An arginine in a surface loop, just beyond a glutamate and a glycine, marks one edge of a glutamate-rich site on a SUKH-3 domain-containing protein from Streptomyces. This protein is the target for a helical minibinder of 80 residues.

Target sequence: MENLTEEIERALSAAGWRPGRRVSTSEWQNRLEASGEVTMHDAARRFLAEFGGLSFPLAGTGISMARQPFDLDPLLCLGEEERFAEWSDESGESIFPVGEFDEGRGGFLGIDEKGMLYQVVDTLSRFAEERAGLECLILGIAPEPLLD

Starting binder: NERKEEAGIAYEFFQELYEKYAGENPVFREEAAILIEKLAKVEKKLNEGDDEDEDEEFDYFLRLARRILRIIENFMRALQ

Backbone model:
């Protein structure tokens, strides 16, 4: 029986993650905040400092959905700032853009001040907080629909 | 079909808009360049006759086009 923890560690390692990873987030903050629509809060900064810049070329059968490739790069969300602002207003959570699914085909990844990860497209769906949310993406666990 | 023709016309329109504004604004050029490249790839796929997933690819094309329009709109607003 395959160990799910082992699969997650393999995916993270293959993407270039290692314990203690920390990268600069200042360029991402400057570029995305230039729109005036979104603000990089502390949870987004922490998440991106550890995981930002990583790519996960995943495919195949997941636990409750097919795994999608995704990239953790806020710059791939340029042009979507107003969409994130709209969903933030409707949900009551400040959602900052942190990535993109399948070059945009699967929508975008956002994170709120509590560290909750969301899929942002025509609808808003919720994964889980920080590491647990990232594990949903890696293992192919479908997010919970929240708003249309 | 009509969707392939519409995508081609729309792509040419966005290519012209990109060329018009990219030389004048390096920020716009950087922000739009990736999206224009993605738009070109999808337009090519739509025209190469693979009808599998054509509706999904056209919906993706439309989303890319709306993002480019949003970037242009924001750029034009900042000039005012």
């Amino acid at each position: 029986m395959e160990n799910l923890t082992e699969e997650i560690e393999r995916a993270l390692s293959a993407a270039g993650w290692r314990p203690g990873r920390r990268v600069s987030t200042s360029e991402w903050q400057n570029r995305l905040e230039a729109s005036g629509e979104v603000t990089m809060h502390d949870a987004a900064r922490r998440f991106l400092a550890e995981f930002g810049g990583l790519s996960f070329p995943l495919a195949g059968t997941g636990i409750s959905m097919a795994r999608q490739p995704f990239d953790l790069d806020p710059l791939l969300c340029l042009g979507e700032e107003e969409r994130f602002a709209e969903w933030s207003d409707e949900s009551g959570e400040s959602i900052f853009p942190v990535g993109e699914f399948d070059e945009g085909r699967g929508g975008f990844l956002g994170i709120d001040e509590k560290g909750m990860l969301y899929q942002v497209v025509d609808t808003l769906s919720r994964f889980a907080e920080e590491r647990a949310g990232l594990e949903c993406l890696i293992l192919g666990i479908a997010p919970e629909p929240l708003l249309d | 079909n009509e969707r392939k023709e519409e995508a081609g016309i729309a792509y040419e329109f966005f290519q012209e808009l990109y060329e018009k504004y990219a030389g004048e604004n390096p920020v716009f050029r950087e922000e739009a360049a990736i999206l224009i490249e993605k738009l070109a790839k999808v337009e090519k796929k739509l025209n190469e006759g693979d009808d599998e997933d054509e509706d999904e690819e056209f919906d993706y094309f439309l989303r890319l086009a709306r993002r480019i329009l949003r970037i242009i709109e924001n750029f034009m607003r900042a000039l005012q």

Every structure and every effect on binding described here is predicted by computation rather than measured. Each candidate carries one mutation in the binder and is compared with the working design, the best found up to that point. The starting binder has no reliably predicted placement on the target.

## Candidate 1: K38S

The K38S variant's affinity for the target is estimated to be lower than that of the starting binder. Serine removes a long, positive side chain from the binder's second helix. Neither version docks convincingly, so no contact explains the decline.

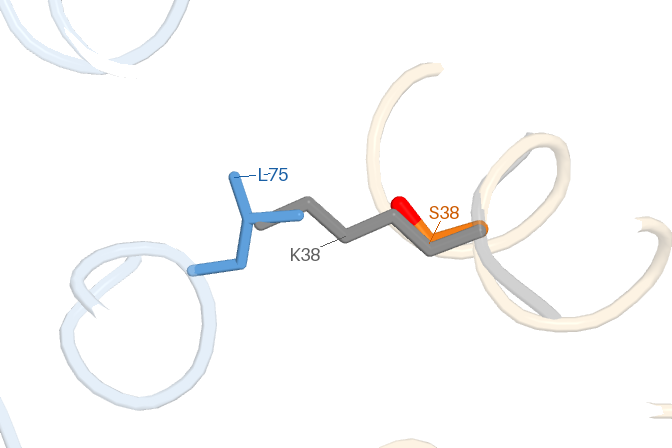
K38S near target Leu75, with the earlier binder overlaid on the new pose; in the close-ups the old side chain is gray, the new one orange and target residues blue. Each close-up shows one of several predicted models, with close polar atoms joined by dashes; only those that persist from model to model count as bonds in the text.

## Candidate 2: E57I

Once E57I is made, the predicted interaction is undermined. A branched hydrocarbon replaces an acid in the binder's third helix, and the binding position remains undefined.

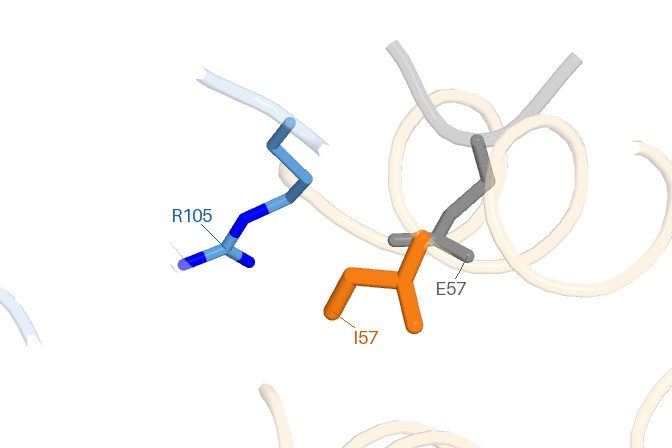
E57I beside target Arg105.

## Candidate 3: R67K

Set against the working design, R67K is predicted to underperform. Lysine keeps this third-helix position positive but has fewer hydrogen-bond donors. Without a dependable pose, the cause stays open.

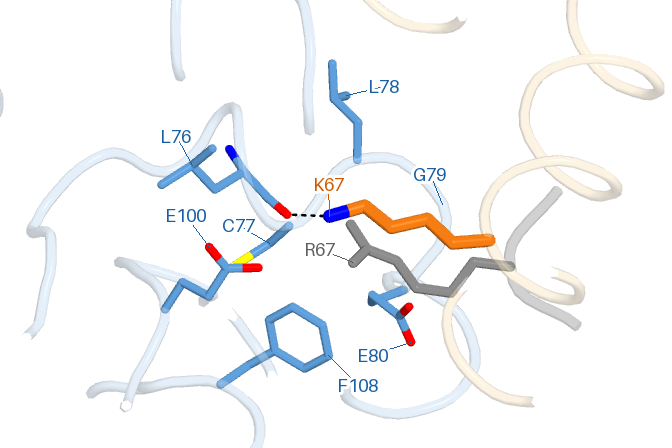
R67K with target Leu76 to Glu80, Glu100 and Phe108.

## Candidate 4: E31F

The E31F variant is estimated to bind less tightly than the working design. An aromatic ring takes the place of an acid in the second helix, again without yielding a credible interface.

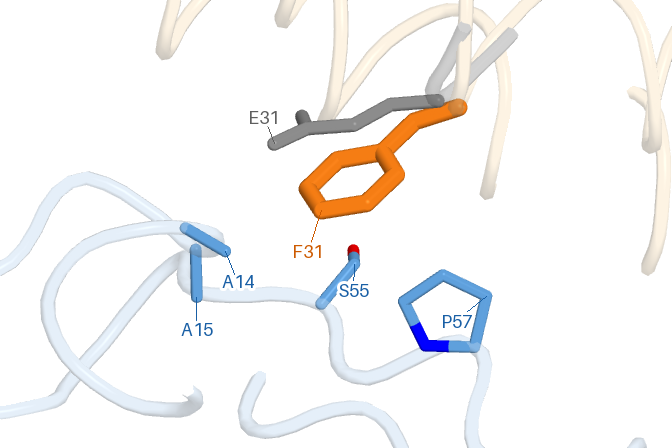
E31F near target Ala14, Ala15, Ser55 and Pro57, with the earlier binder overlaid on the new pose.

## Candidate 5: E57M

With E57M, the modelled interaction weakens. Flexible methionine, like isoleucine before it, removes the charge and leaves the placement uncertain. The starting sequence remains the working design.

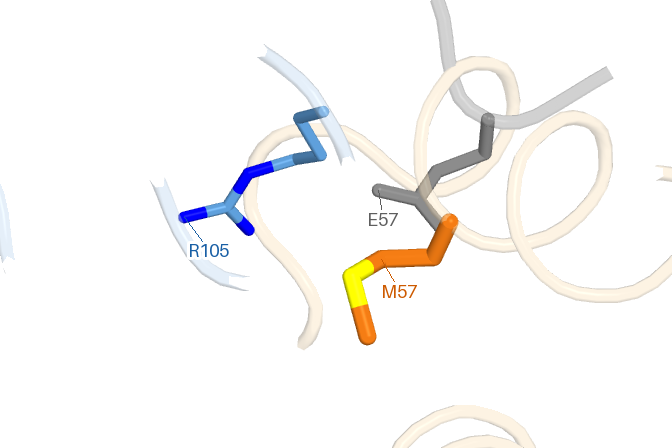
E57M beside target Arg105.

## Candidate 6: K38R

K38R is predicted to outperform the working design, and a defined pose now emerges. Binder Arg38 forms a salt bridge with target Glu100, packs against Glu103 and donates a hydrogen bond to that residue's backbone. Its broad guanidinium group can serve several acceptors at once, which may explain why it anchors the binder where lysine does not. The mutation is carried forward.

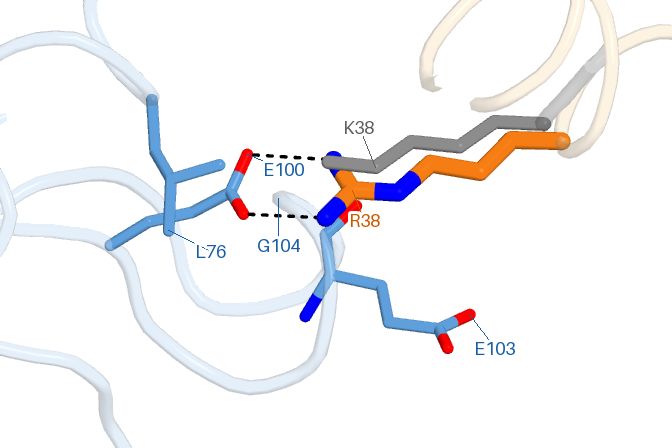
K38R with target Leu76, Glu100, Glu103 and Gly104.

## Candidate 7: R67Q

The estimated affinity of the R67Q variant is far higher than that of the working design. Binder Arg67 hydrogen-bonds to the backbone of target Leu76, packs against Glu80 and Phe108, and forms salt bridges with Glu80 and Glu100. Gln67 gives up those bridges but hydrogen-bonds to the backbone of both Leu76 and Leu78, resting against Gly79 and Glu80. Elsewhere, binder Glu31 comes to pack against target Arg31.

An amide can both donate and accept hydrogen bonds, and this fit to the target's main chain appears to be worth more than charge pairing. R67Q joins K38R in the working design.

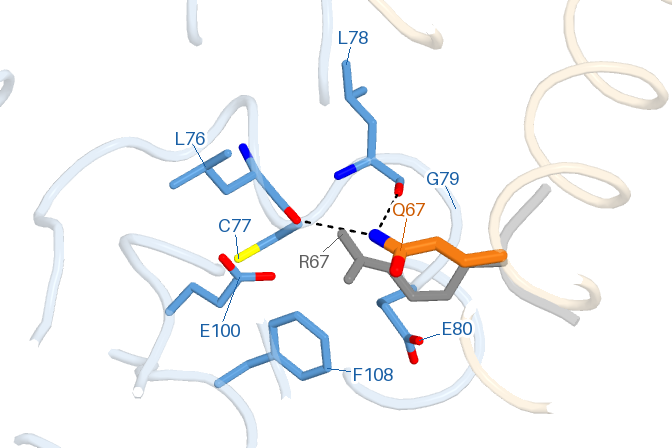
R67Q with target Leu76 to Glu80, Glu100 and Phe108.

## Candidate 8: R38H

Once R38H is made, the predicted interaction is severely undermined. Arginine's hold on target Glu100 and Glu103 disappears, and with it any reliable pose. Histidine is shorter and mostly neutral, so it probably supplies neither the reach nor the charge required.

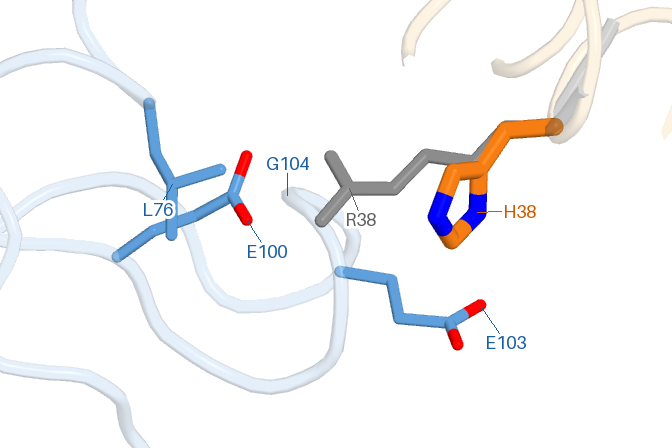
R38H with target Leu76, Glu100, Glu103 and Gly104, the variant overlaid on the earlier pose.

## Candidate 9: E57K

E57K falls far below the working design in the predictions. In the docked complex, binder Glu57 forms a salt bridge with target Arg105, the loop arginine at the site's edge. Lysine would turn that attraction into repulsion, a likely reason why the binder no longer settles in place.

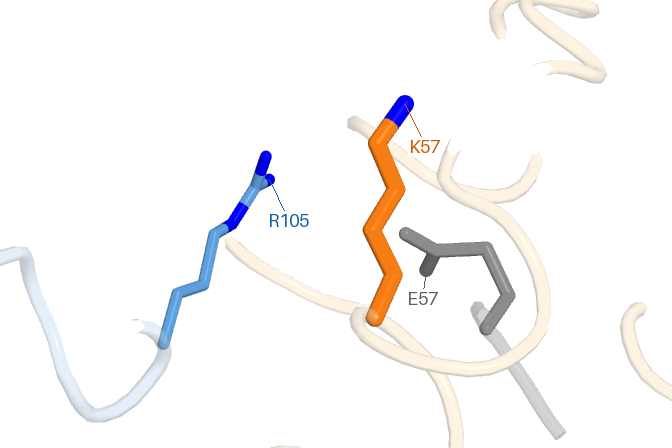
E57K beside target Arg105.

## Candidate 10: Q67K

The Q67K variant's affinity is estimated to be much lower than that of the working design. Lys67 keeps the hydrogen bond to the backbone of target Leu76 and the packing on Gly79 and Glu80, and adds salt bridges with Glu80 and Glu100. It loses the bond to the Leu78 backbone, which arginine also lacks. Here again, ion pairs seem a poor substitute for the amide's fit.

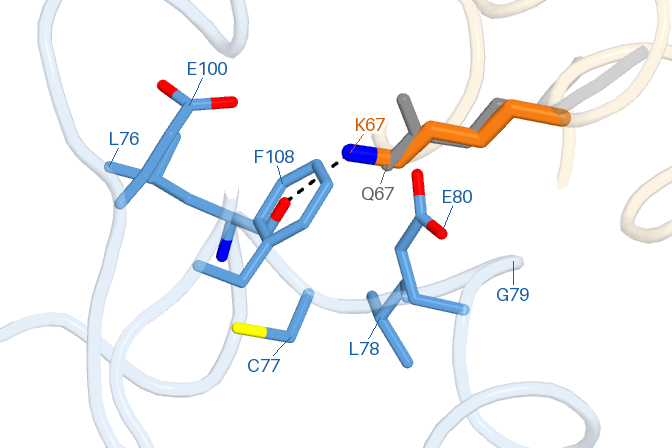
Q67K with target Leu76 to Glu80, Glu100 and Phe108.

## Candidate 11: E31K

With E31K, the computed interaction is weakened. Binder Glu31 forms a salt bridge with target Arg31 and packs against it and Leu78. Lys31 pairs with target Asp73 instead and lies against Leu75 and Leu78, while binder Val27 gains packing on Arg31. These new contacts apparently fail to repay the loss of the acid's pairing with the arginine.

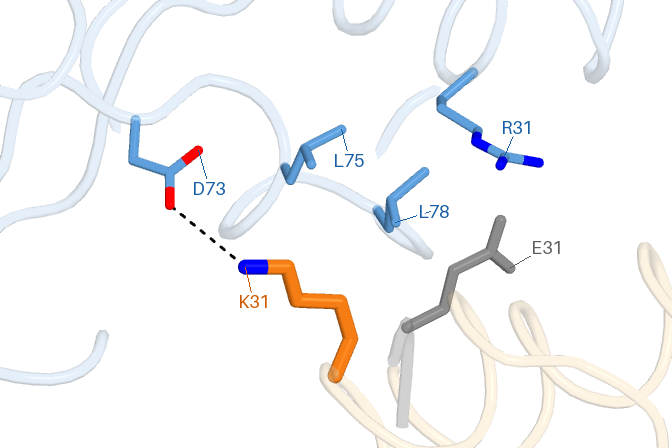
E31K with target Arg31, Asp73, Leu75 and Leu78.

## Candidate 12: Y60E

Y60E is predicted to underperform the working design by a wide margin. Tyr60, in the binder's third helix, hydrogen-bonds to the backbone of target Glu103 and lies across Gly104 and Arg105. With glutamate, no trustworthy pose remains. A flat ring probably suits the open surface at a glycine, whereas an acid covers less and brings negative charge toward Glu103.

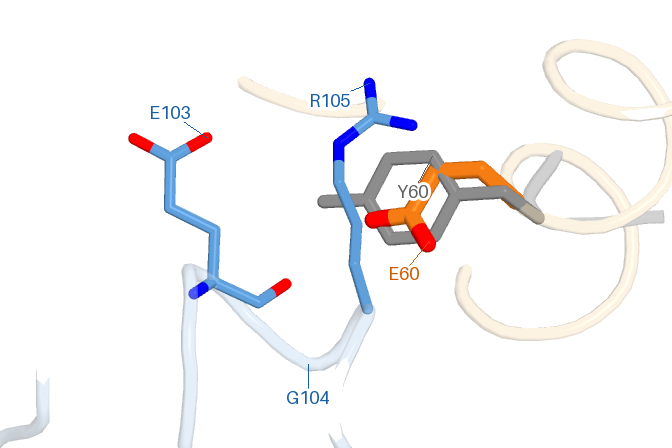
Y60E with target Glu103, Gly104 and Arg105, the variant overlaid on the earlier pose.

## Candidate 13: E31D

The E31D variant's estimated affinity is higher than that of the working design. Binder Asp31 retains the salt bridge with target Arg31 and the packing on Leu78, though it no longer packs against the arginine. The contacts alone do not explain the gain; perhaps the shorter side chain loses less freedom in forming the same ion pair. E31D is carried forward alongside K38R and R67Q.

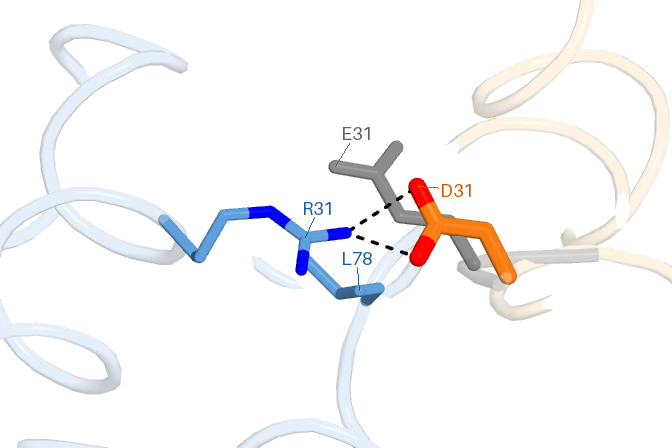
E31D with target Arg31 and Leu78.

## Candidate 14: Q67T

Once Q67T is made, the modelled interaction is greatly weakened. Thr67 only packs against target Leu76, glutamine's backbone hydrogen bonds are gone, and the binder adopts a different pose. Threonine is likely too short to make them, so polarity alone seems insufficient here.

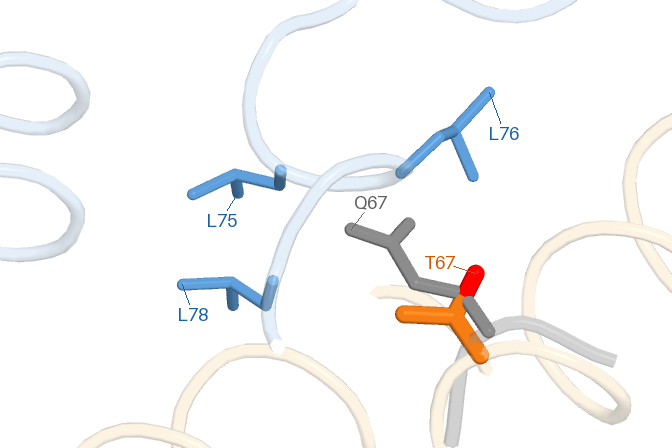
Q67T with target Leu75, Leu76 and Leu78, the earlier binder overlaid on the new pose.

## Candidate 15: V27Q

V27Q roughly matches the working design in the predictions. Val27, in the binder's second helix, only grazes target Arg31, whereas the longer glutamine packs against it. This apparently peripheral contact brings no clear benefit, and valine stays.

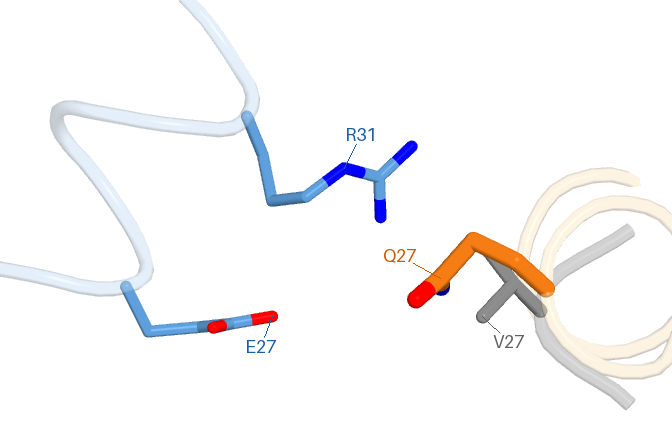
V27Q with target Glu27 and Arg31.

## Candidate 16: D59K

The D59K variant's affinity is estimated to be close to that of the working design. Asp59, in the binder's third helix, has no persistent partner on the target, while Lys59 forms a salt bridge with target Asp122. An ion pair exposed to water often contributes little, which may be the case here. The mutation is not retained.

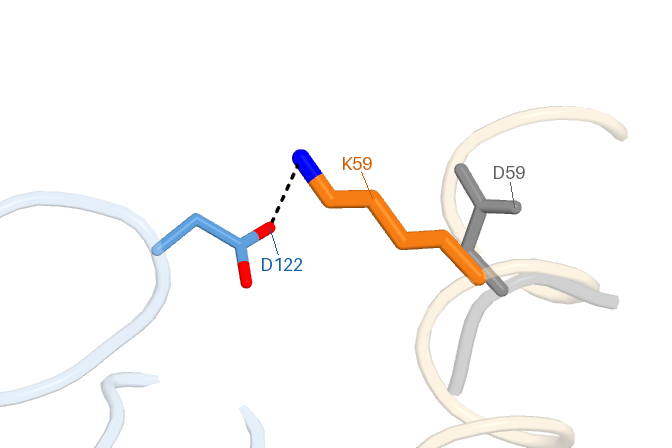
D59K beside target Asp122.

## Candidate 17: D31S

With D31S, the predicted interaction is undermined. Serine loses the salt bridge with target Arg31 and only brushes Leu78, although binder Val27 again packs against the arginine. Together with the lysine variant, this suggests that the position needs negative charge, and that shortness alone is not enough.

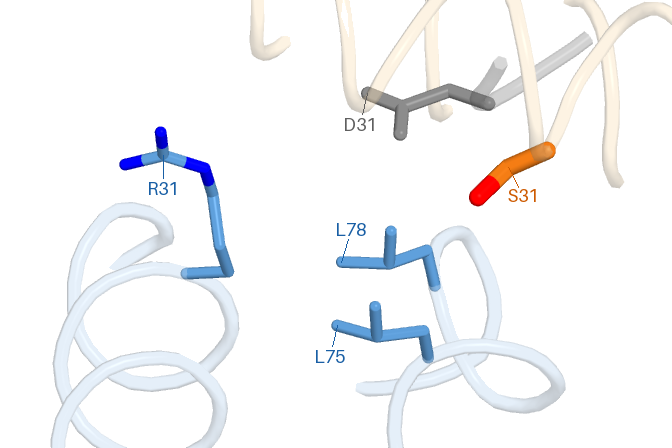
D31S with target Arg31, Leu75 and Leu78.

## What the target asks of a binder

The best design overall is candidate 13, which carries E31D/K38R/R67Q. It is predicted to bind far better than the starting binder, through a confidently modelled interface.

Final binder: NERKEEAGIAYEFFQELYEKYAGENPVFREDAAILIERLAKVEKKLNEGDDEDEDEEFDYFLRLARQILRIIENFMRALQ

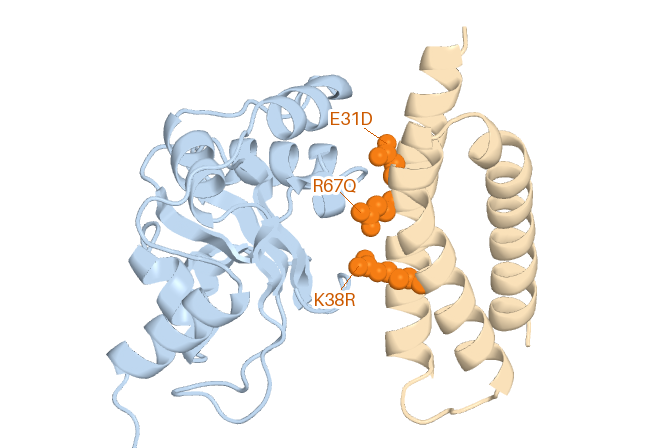
The final complex, with the target in pale blue, the binder in pale orange and the side chains that differ from the start as orange spheres.

The predictions favor a binder that combines well-placed charges with hydrogen bonds to the target's backbone. On the second helix, they favor arginine at 38, engaging target Glu100 and Glu103, and an acid at 31, preferably aspartate, facing target Arg31. On the third helix, they favor an acid at 57 for target Arg105, tyrosine at 60 across the Glu103 to Arg105 loop, and glutamine at 67 for the backbone of Leu76 and Leu78.

Other third-helix residues complete the modelled interface, although no mutation tests their importance. Binder Arg63 pairs with target Glu80 and packs against Gly104 and Phe108. Binder Arg66 and Arg70 pair with target Glu82, with Arg70 also resting on Gly79, and binder Ile71 packs against target Leu78. Binder Lys45 lies near the like charge of target Arg105, a possible liability that is also untested.

The predictions disfavor removing or reversing the negative charge at binder positions 31 and 57, replacing the arginine at 38 with a shorter side chain, and exchanging the ring at 60 for an acid. At 67 they disfavor both short threonine and the basic residues, despite the glutamates nearby. Extra contacts from positions 27 and 59 leave predicted binding about the same. On this target, the models appear to reward the placement of each side chain more than the simple addition of salt bridges.